Mutating a minibinder against TsaE

The target is the tRNA threonylcarbamoyladenosine biosynthesis protein TsaE from Clostridia.

Target sequence: MRKEYISKSEEDTINFASQFASKLQLGNIIILSGDLGAGKTKFTQGILKYFNLENEISSPTFTIVNEYTDSTIPIYHFDVYRLADIEEFYAIGGEEYFSKGICIIEWGELLENILPADYIKITINKYLENENYRKIIVETFGNIKL

Starting binder: MTREKLERLIRLRARLIRMKAYVDEALEEYRSARKNPKRYRRQYENARREYLRLLALYVRKAAAA

The two are predicted to dock like this:
């Protein structure tokens, strides 16, 4: 499945992501792709807003994964941009999170070759003509039903 | 130990030094928090857990040398 959405503001991105999150289940893996500043973190904020975790959002400055386990379904937010060696991902138990909750992986296209067959890819592209607009592309792989 | 493996070990050690400093800062933020203490606790606990796991990786690689 492949769907496109045109977001006209950060608020629009957050709201779209919250609606998207209503379809998520335990074991879903979401990878977020897009250039720096495209809106990956705003999309993550929208997902966390759906789970009533928006006031608990922290930026992963030096960590690979932040855990949000107070929700009914645990949320694991990864940022793998600064990953120097795949062994670091394995050492923190990265694969163990895949079955324990919903995983949101910023820059997750960098891990695409080691993901399970079933995942969701969100691509966020900037518009050159309008700095507030974003093209959000939702793609499902394997047996994912949204 | 190959030069490549040694260089990776040195980079991992440098990362651990920076992470320890961040873990210490996160702990002080948590201890000082008057609003949203749950958020600061989670931030500290996430950082500490990851640091300890990467430290364990470093020890294993250093012992293999």
């Amino acid at each position: 499945m492949r769907k496109e959405y045109i977001s006209k503001s950060e608020e629009d991105t957050i709201n779209f992501a919250s609606q998207f999150a209503s379809k998520l289940q335990l074991g879903n893996i979401i990878i977020l792709s897009g250039d720096l500043g495209a809106g990956k973190t705003k999309f993550t904020q929208g997902i966390l807003k759906y789970f009533n975790l928006e006031n608990e959002i922290s930026s992963p400055t030096f960590t690979i994964v932040n855990e949000y386990t107070d929700s009914t379904i645990p949320i694991y937010h990864f940022d793998v941009y600064r990953l120097a060696d795949i062994e670091e991902f394995y050492a923190i138990g990265g694969e163990e999170y895949f079955s324990k909750g919903i995983c949101i992986i910023e820059w997750g296209e960098l891990l695409e070759n080691i993901l399970p067959a079933d995942y969701i890819k969100i691509t966020i592209n900037k518009y050159l003509e309008n700095e507030n607009y974003r093209k959000i592309i939702v793609e499902t792989f394997g047996n994912i039903k949204l | 130990m190959t030069r490549e493996k040694l260089e990776r070990l040195i980079r991992l050690r440098a990362r651990l030094i920076r992470m320890k400093a961040y873990v210490d800062e996160a702990l002080e933020e948590y201890r000082s928090a008057r609003k949203n203490p749950k958020r600061y606790r989670r931030q500290y606990e996430n950082a500490r857990r990851e640091y300890l796991r990467l430290l364990a990786l470093y020890v294993r690689k250093a012992a293999a040398a």

All structures and outcomes here are computed predictions, and none has been tested experimentally.

Round 1. Q: Following Arg8→Asn, how does the binder's predicted binding compare with that of the parent sequence, meaning the best design so far? A: It is predicted to bind comparably. Arg8, in the binder's first helix, only grazes the target's loop residue Asp85. Asn brushes target Ala84 and Asp85, while binder Lys61 gains a salt bridge to Asp85. The positive charge at position 8 seems dispensable here. The starting binder remains the parent sequence.

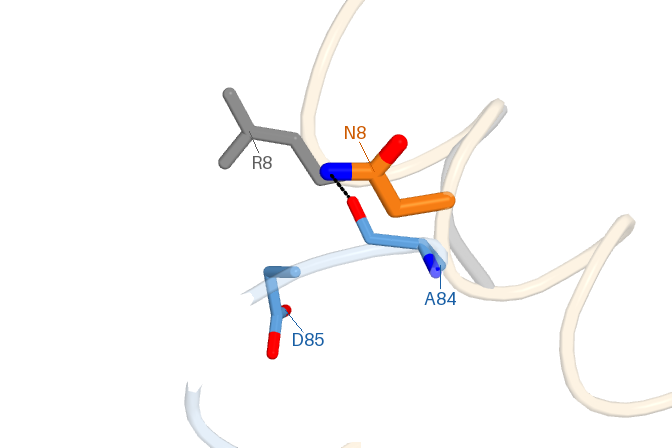
Arg8→Asn near target Ala84 and Asp85, with the old binder overlaid on the new pose; close-ups show the old side chain gray, the new one orange and target residues blue. Throughout, dashed lines are the polar contacts of just the one model drawn; the text follows the consensus of the predictions, so the two can differ.

Round 2. Q: Suppose someone swaps in Lys61→Arg. Would that be a predicted upgrade for binding? A: No, more of a wash in the model. Lys61, late in the binder's second helix, forms a salt bridge with target Glu87. Arg keeps it and also reaches target Asp85, but the added pairing brings no clear benefit, perhaps because water competes for such charges. Lys61 stays.

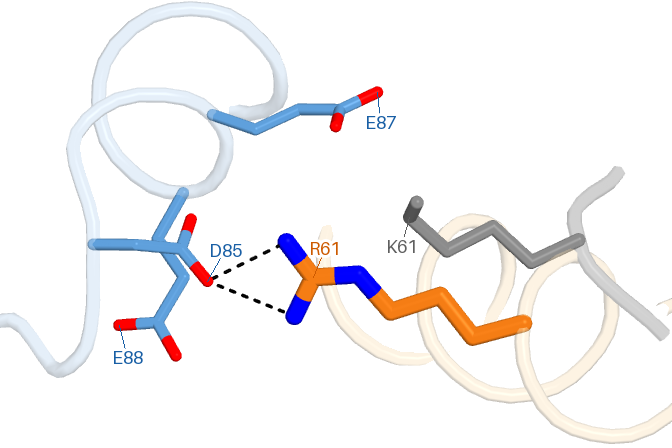
Lys61→Arg with target Asp85, Glu87 and Glu88.

Round 3. Q: Would you expect Leu54→Asn to help this binder engage the target? A: No, it is predicted to hinder engagement severely. Leu54, in the second helix, rests against Glu88 and Ile92 on a target helix. With Asn, the complex cannot be modelled reliably. A shorter, polar side chain is probably a poor partner for the greasy Ile92. Leu54 stays.

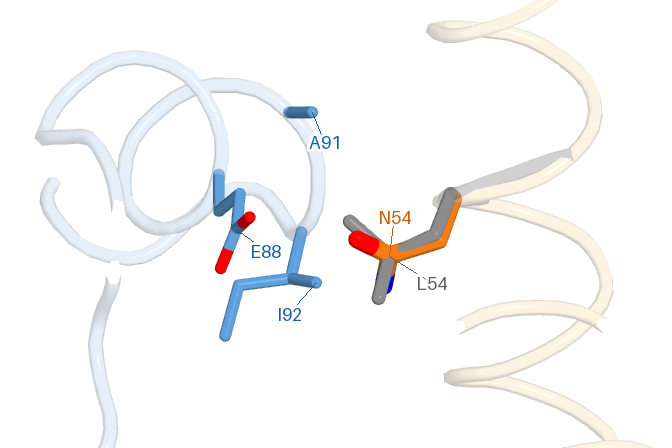
Leu54→Asn overlaid on the earlier pose, with target Glu88, Ala91 and Ile92.

Round 4. Q: Is predicted binding preserved, improved or reduced following Arg8→Met? A: Reduced, according to the model. Arg8 makes only glancing contact with target Asp85, yet the Met variant has no dependable placement on the target. Lost charge alone cannot be the reason, since Asn is tolerated. A hydrophobic side chain may suit this acidic edge poorly, though the contacts do not settle it. The mutation is dropped.

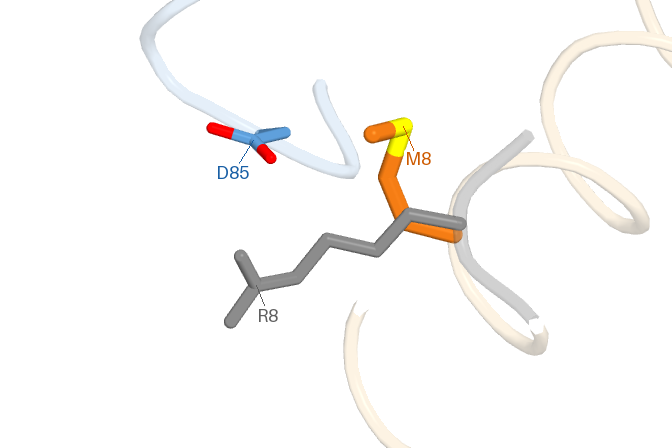
Arg8→Met with target Asp85.

Round 5. Q: Does the Arg8→Glu variant still hold onto the target as well as before in the model? A: No, it is predicted to hold on less well. The light contact between Arg8 and target Asp85 gives way to an uncertain binding arrangement. Glu would put a negative charge near target Asp85 and Glu87, so repulsion is a plausible cause. The parent sequence is unchanged.

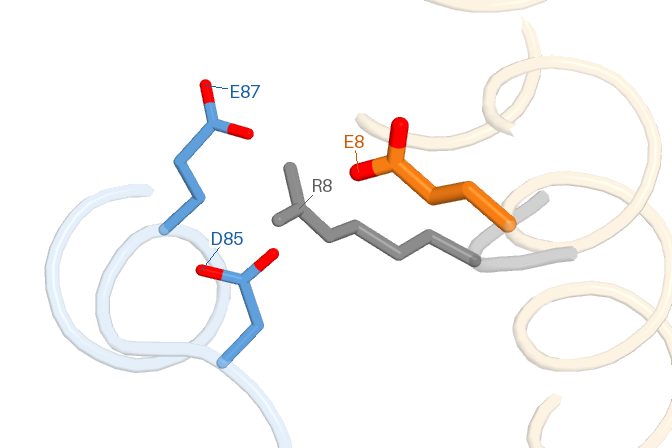
Arg8→Glu overlaid on the earlier pose, with target Asp85 and Glu87.

Round 6. Q: True or false: Arg8→Ser strengthens predicted binding. A: False; predicted binding is essentially unchanged. Ser skims target Asp85 much as Arg does. Together, the variants suggest that this position accepts small, neutral, polar residues more readily than a hydrophobic or acidic one. Arg8 is retained.

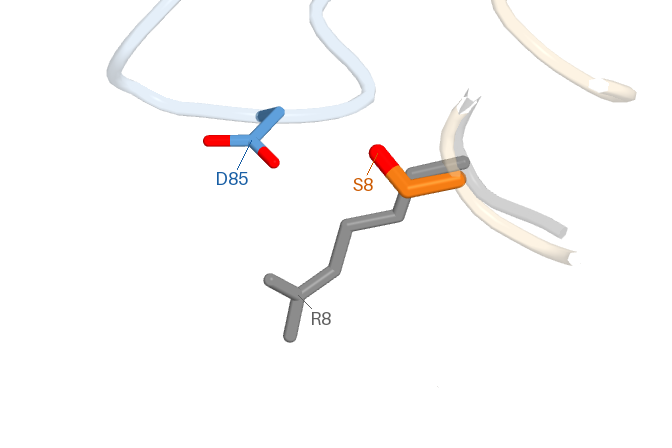
Arg8→Ser with target Asp85.

Round 7. Q: Following Lys61→Pro, how does predicted binding compare with the parent sequence? A: It is modelled to bind comparably. Pro gives up the salt bridge from Lys61 to target Glu87 and makes no lasting contact, and the binder shifts. Binder Arg8 now pairs with Glu87 and leans on target Tyr90, while binder Glu4 comes close to the like-charged Glu87. The salt bridges from binder Arg15 to target Glu88 and from binder Arg49 to target Glu67 disappear, as does binder Glu50's hydrogen bond to the target's Ile64 backbone. Gains and losses apparently balance, and Lys61 stays.

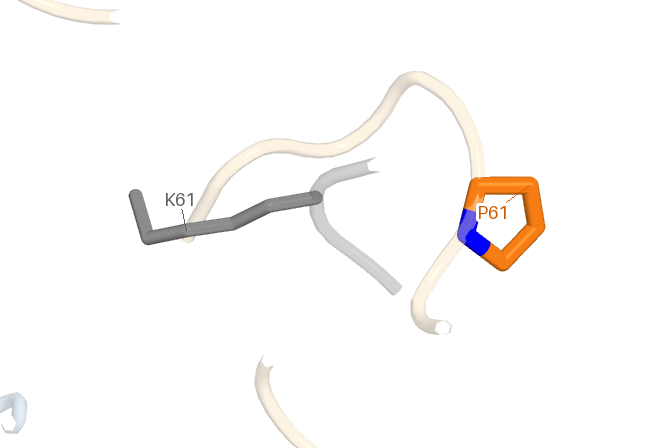
Lys61→Pro with the old binder overlaid on the new pose and no target residue near enough to draw.

Round 8. Q: Suppose someone swaps in Leu57→Val. Would the model call that an upgrade for binding? A: No, a predicted downgrade. Leu57, in the second helix, lies against target Ala91, whereas the Val variant yields no trustworthy complex. Val is also hydrophobic, but it may be too short to reach the small Ala, and its branching near the backbone is less favorable in a helix. Leu57 stays.

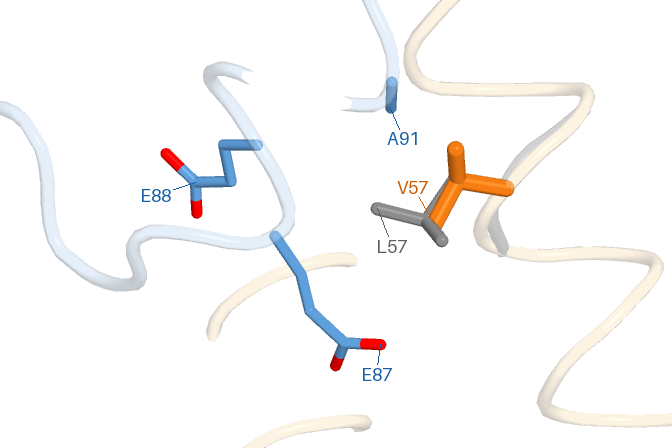
Leu57→Val overlaid on the earlier pose, with target Glu87, Glu88 and Ala91.

Round 9. Q: Would you expect Arg18→Pro to help this binder engage the target? A: Yes, the prediction is that it should help. Arg18, in the first helix, has no consistent partner, while Pro sits against the target's loop residue Phe62. Binder Arg8, Arg11 and Arg53 gain packing with target Asp85, Ala84 and Ala91, respectively, although binder Arg42 loses its salt bridge to target Glu56. Proline usually disturbs helices, but here its nonpolar ring seems to suit the aromatic Phe62, and it may also adjust how the helix lies. Pro18 joins the parent sequence.

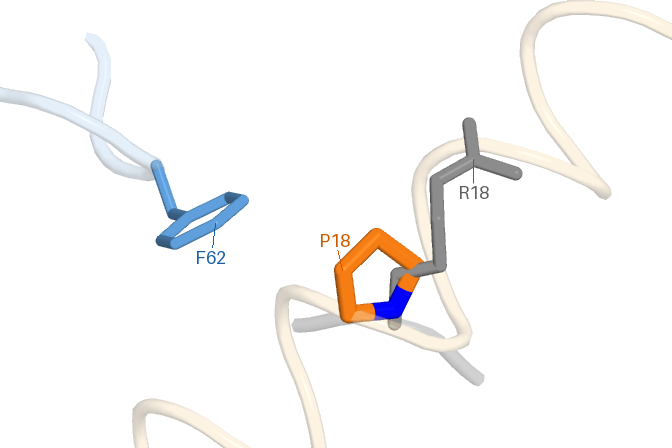
Arg18→Pro with target Phe62.

Round 10. Q: Is predicted binding preserved, improved or reduced following Leu54→Ile? A: The model finds it reduced. Ile touches target Glu88 and Ile92 just as Leu does, but binder Arg8 and Arg11 lose their packing with target Asp85 and Ala84. The different branching may alter how the binder seats. With Asn also faring poorly, this position appears to need Leu's shape as well as its hydrophobicity. Leu54 stays.

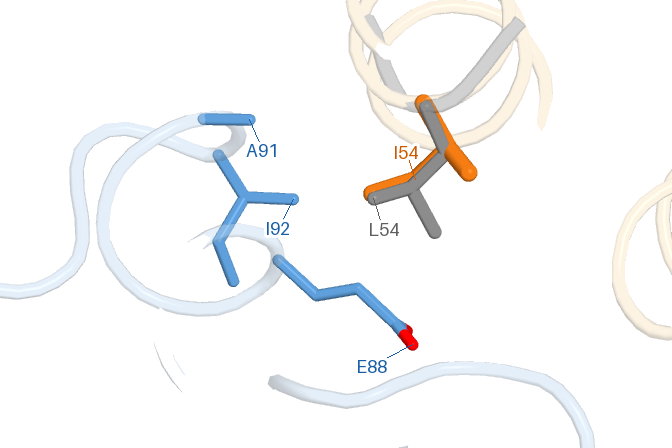
Leu54→Ile with target Glu88, Ala91 and Ile92.

Round 11. Q: Does the Met19→Phe variant still hold onto the target as well as before in the model? A: Yes, and it is predicted to hold on even better. Met19, in the first helix, contacts target Phe62, and Phe extends that contact to target Thr63. Binder Tyr22 lets go of Thr63, while binder Arg39 gains a hydrogen bond to the target's Glu56 backbone. A broad aromatic ring probably covers this loop better. Phe19 is carried forward.

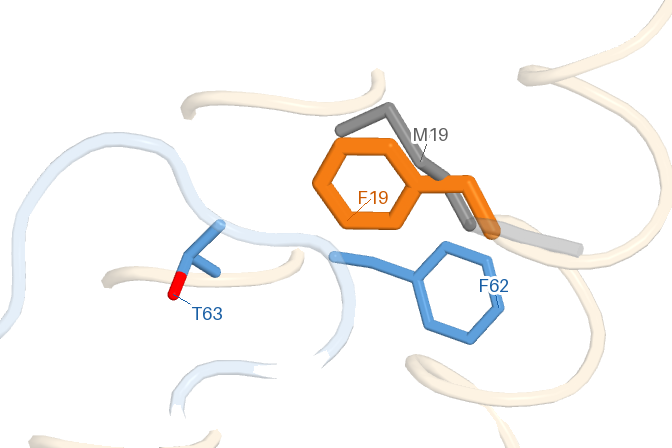
Met19→Phe with target Phe62 and Thr63.

Round 12. Q: True or false: Phe19→Leu strengthens predicted binding. A: False; predicted binding gets weaker. Leu keeps the contact with target Phe62 but, like Met, misses Thr63. Binder Tyr22 returns to Thr63 and binder Arg42 hydrogen-bonds to target Thr69, without making up the difference. Position 19 seems to reward the size and flat face of a ring beyond mere hydrophobicity. Phe19 stays.

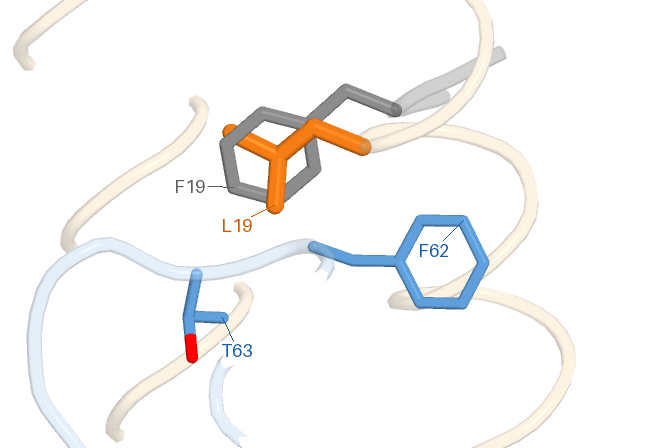
Phe19→Leu with target Phe62 and Thr63.

Round 13. Q: Following Arg53→Leu, how does predicted binding compare with the parent sequence? A: It is predicted to bind better. Arg53, in the second helix, lies against target Ala91 and Ile92 and hydrogen-bonds to the Ile92 backbone. Leu keeps only the packing with Ile92. Binder Arg49 takes over the backbone hydrogen bond, abandoning its salt bridge to target Glu67. The likely benefit is that Ile92 gets a nonpolar neighbor while its backbone still has a polar partner. Leu53 enters the parent sequence.

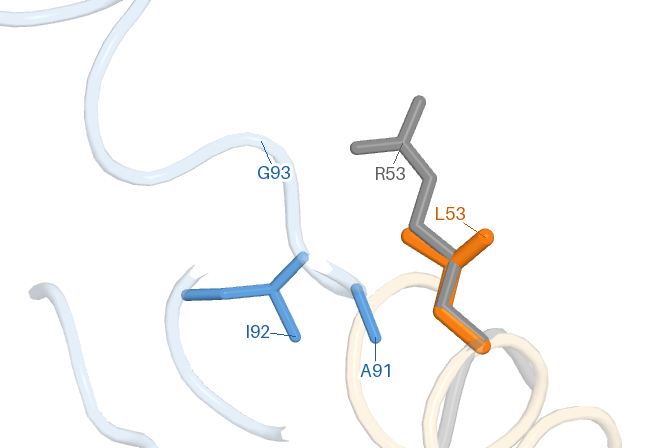
Arg53→Leu with target Ala91, Ile92 and Gly93.

Round 14. Q: Suppose someone swaps in Glu50→Gln. Would that be a predicted upgrade for binding? A: Yes, the model rates it an upgrade. Glu50, in the second helix, nestles among target Thr63, Ile64 and Ile92 and hydrogen-bonds to the backbone of Ile64 and Val65. Gln keeps these interactions apart from the packing with Ile64, which binder Leu54 picks up. Binder Tyr22 also loses contact with target Thr61. A neutral amide is probably easier to bury here than a charge, and it can both donate and accept hydrogen bonds. Gln50 is carried forward.

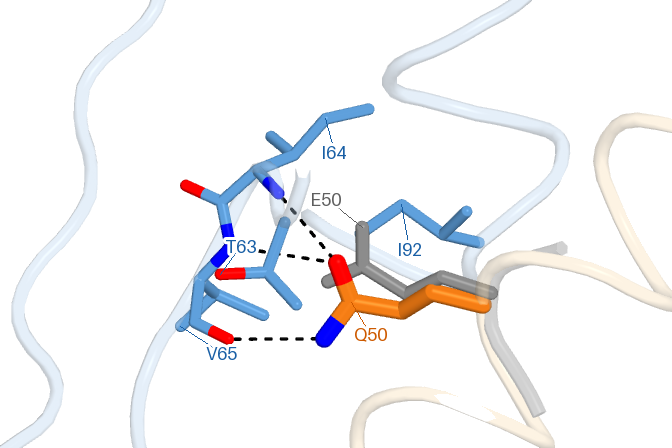
Glu50→Gln with target Thr63, Ile64, Val65 and Ile92.

Round 15. Q: Would you expect Lys61→Arg to help the current parent sequence engage the target? A: No, it is predicted to hinder engagement. As in round 2, Arg adds target Asp85 to the existing pairing with Glu87. This time binder Arg8 and Arg11 lose their packing with target Ala84, and binder Arg15 switches its backbone hydrogen bond from target Arg82 to Phe62. A previously neutral mutation may now be unsettling the first helix's contacts. Lys61 stays.

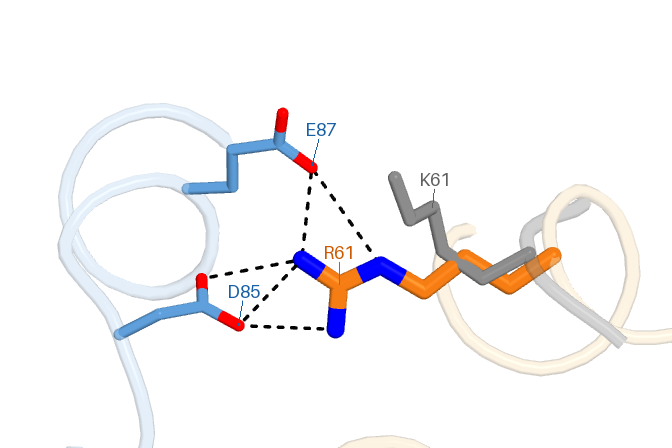
Lys61→Arg with target Asp85 and Glu87.

Round 16. Q: Is predicted binding preserved, improved or reduced following Tyr22→Asn? A: It is sharply reduced in the model. Tyr22, in the first helix, rests on target Phe62. Asn still touches Phe62 and adds hydrogen bonds to its backbone and to target Thr63. Binder Arg15 and Phe19 gain packing with target Ala84 and Ile64, respectively, and binder Tyr58 hydrogen-bonds to target Glu88. However, binder Arg8 loses its packing with target Ala84 and Asp85 and its salt bridge to Asp85. The new contacts evidently cannot make up for that loss and the missing aromatic ring. Tyr22 stays.

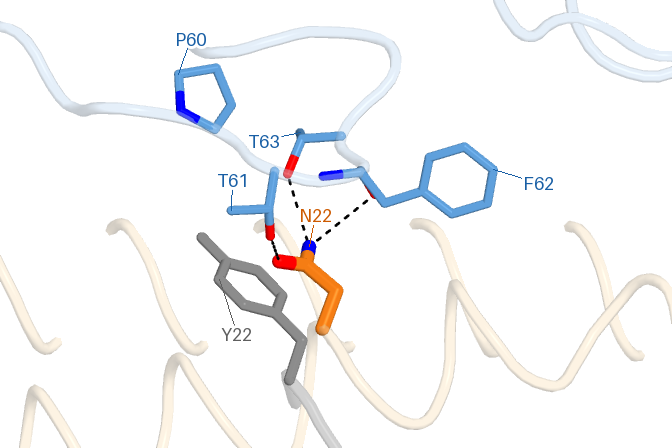
Tyr22→Asn with target Pro60, Thr61, Phe62 and Thr63.

The best design overall combines Arg18→Pro, Met19→Phe, Glu50→Gln and Arg53→Leu. It is predicted to bind far better than the starting binder, with a confidently modelled interface.

Final binder: MTREKLERLIRLRARLIPFKAYVDEALEEYRSARKNPKRYRRQYENARRQYLLLLALYVRKAAAA

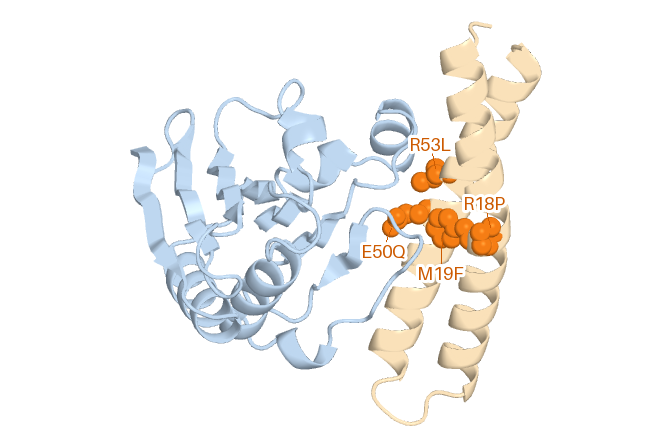
The final complex, with the target pale blue, the binder pale orange and side chains that differ from the start as orange spheres.

The predictions favor a binder that covers the target's nonpolar patches closely. At the target's Phe62–Thr63 loop, they favor rings: binder Pro18, Phe19 and Tyr22. Along the target helix bearing Glu88, Ala91 and Ile92, they favor Leu at binder positions 53, 54 and 57. Between these patches, binder position 50 does better with neutral Gln, which hydrogen-bonds to the target's Ile64 and Val65 backbone.

Around this core, the modelled complex pairs binder Arg8, Arg15, Arg42 and Lys61 with target Asp85, Glu88, Asp70 and Glu87, respectively, although the charges at 8 and 61 are dispensable in the starting binder. The predictions argue against Met or Glu at binder position 8, Asn at 22 or 54, Ile at 54, Val at 57, and giving up the ring at 19. They also give no reason to prefer Arg at 61: an extra salt bridge or hydrogen bond need not improve predicted binding, especially when other contacts loosen.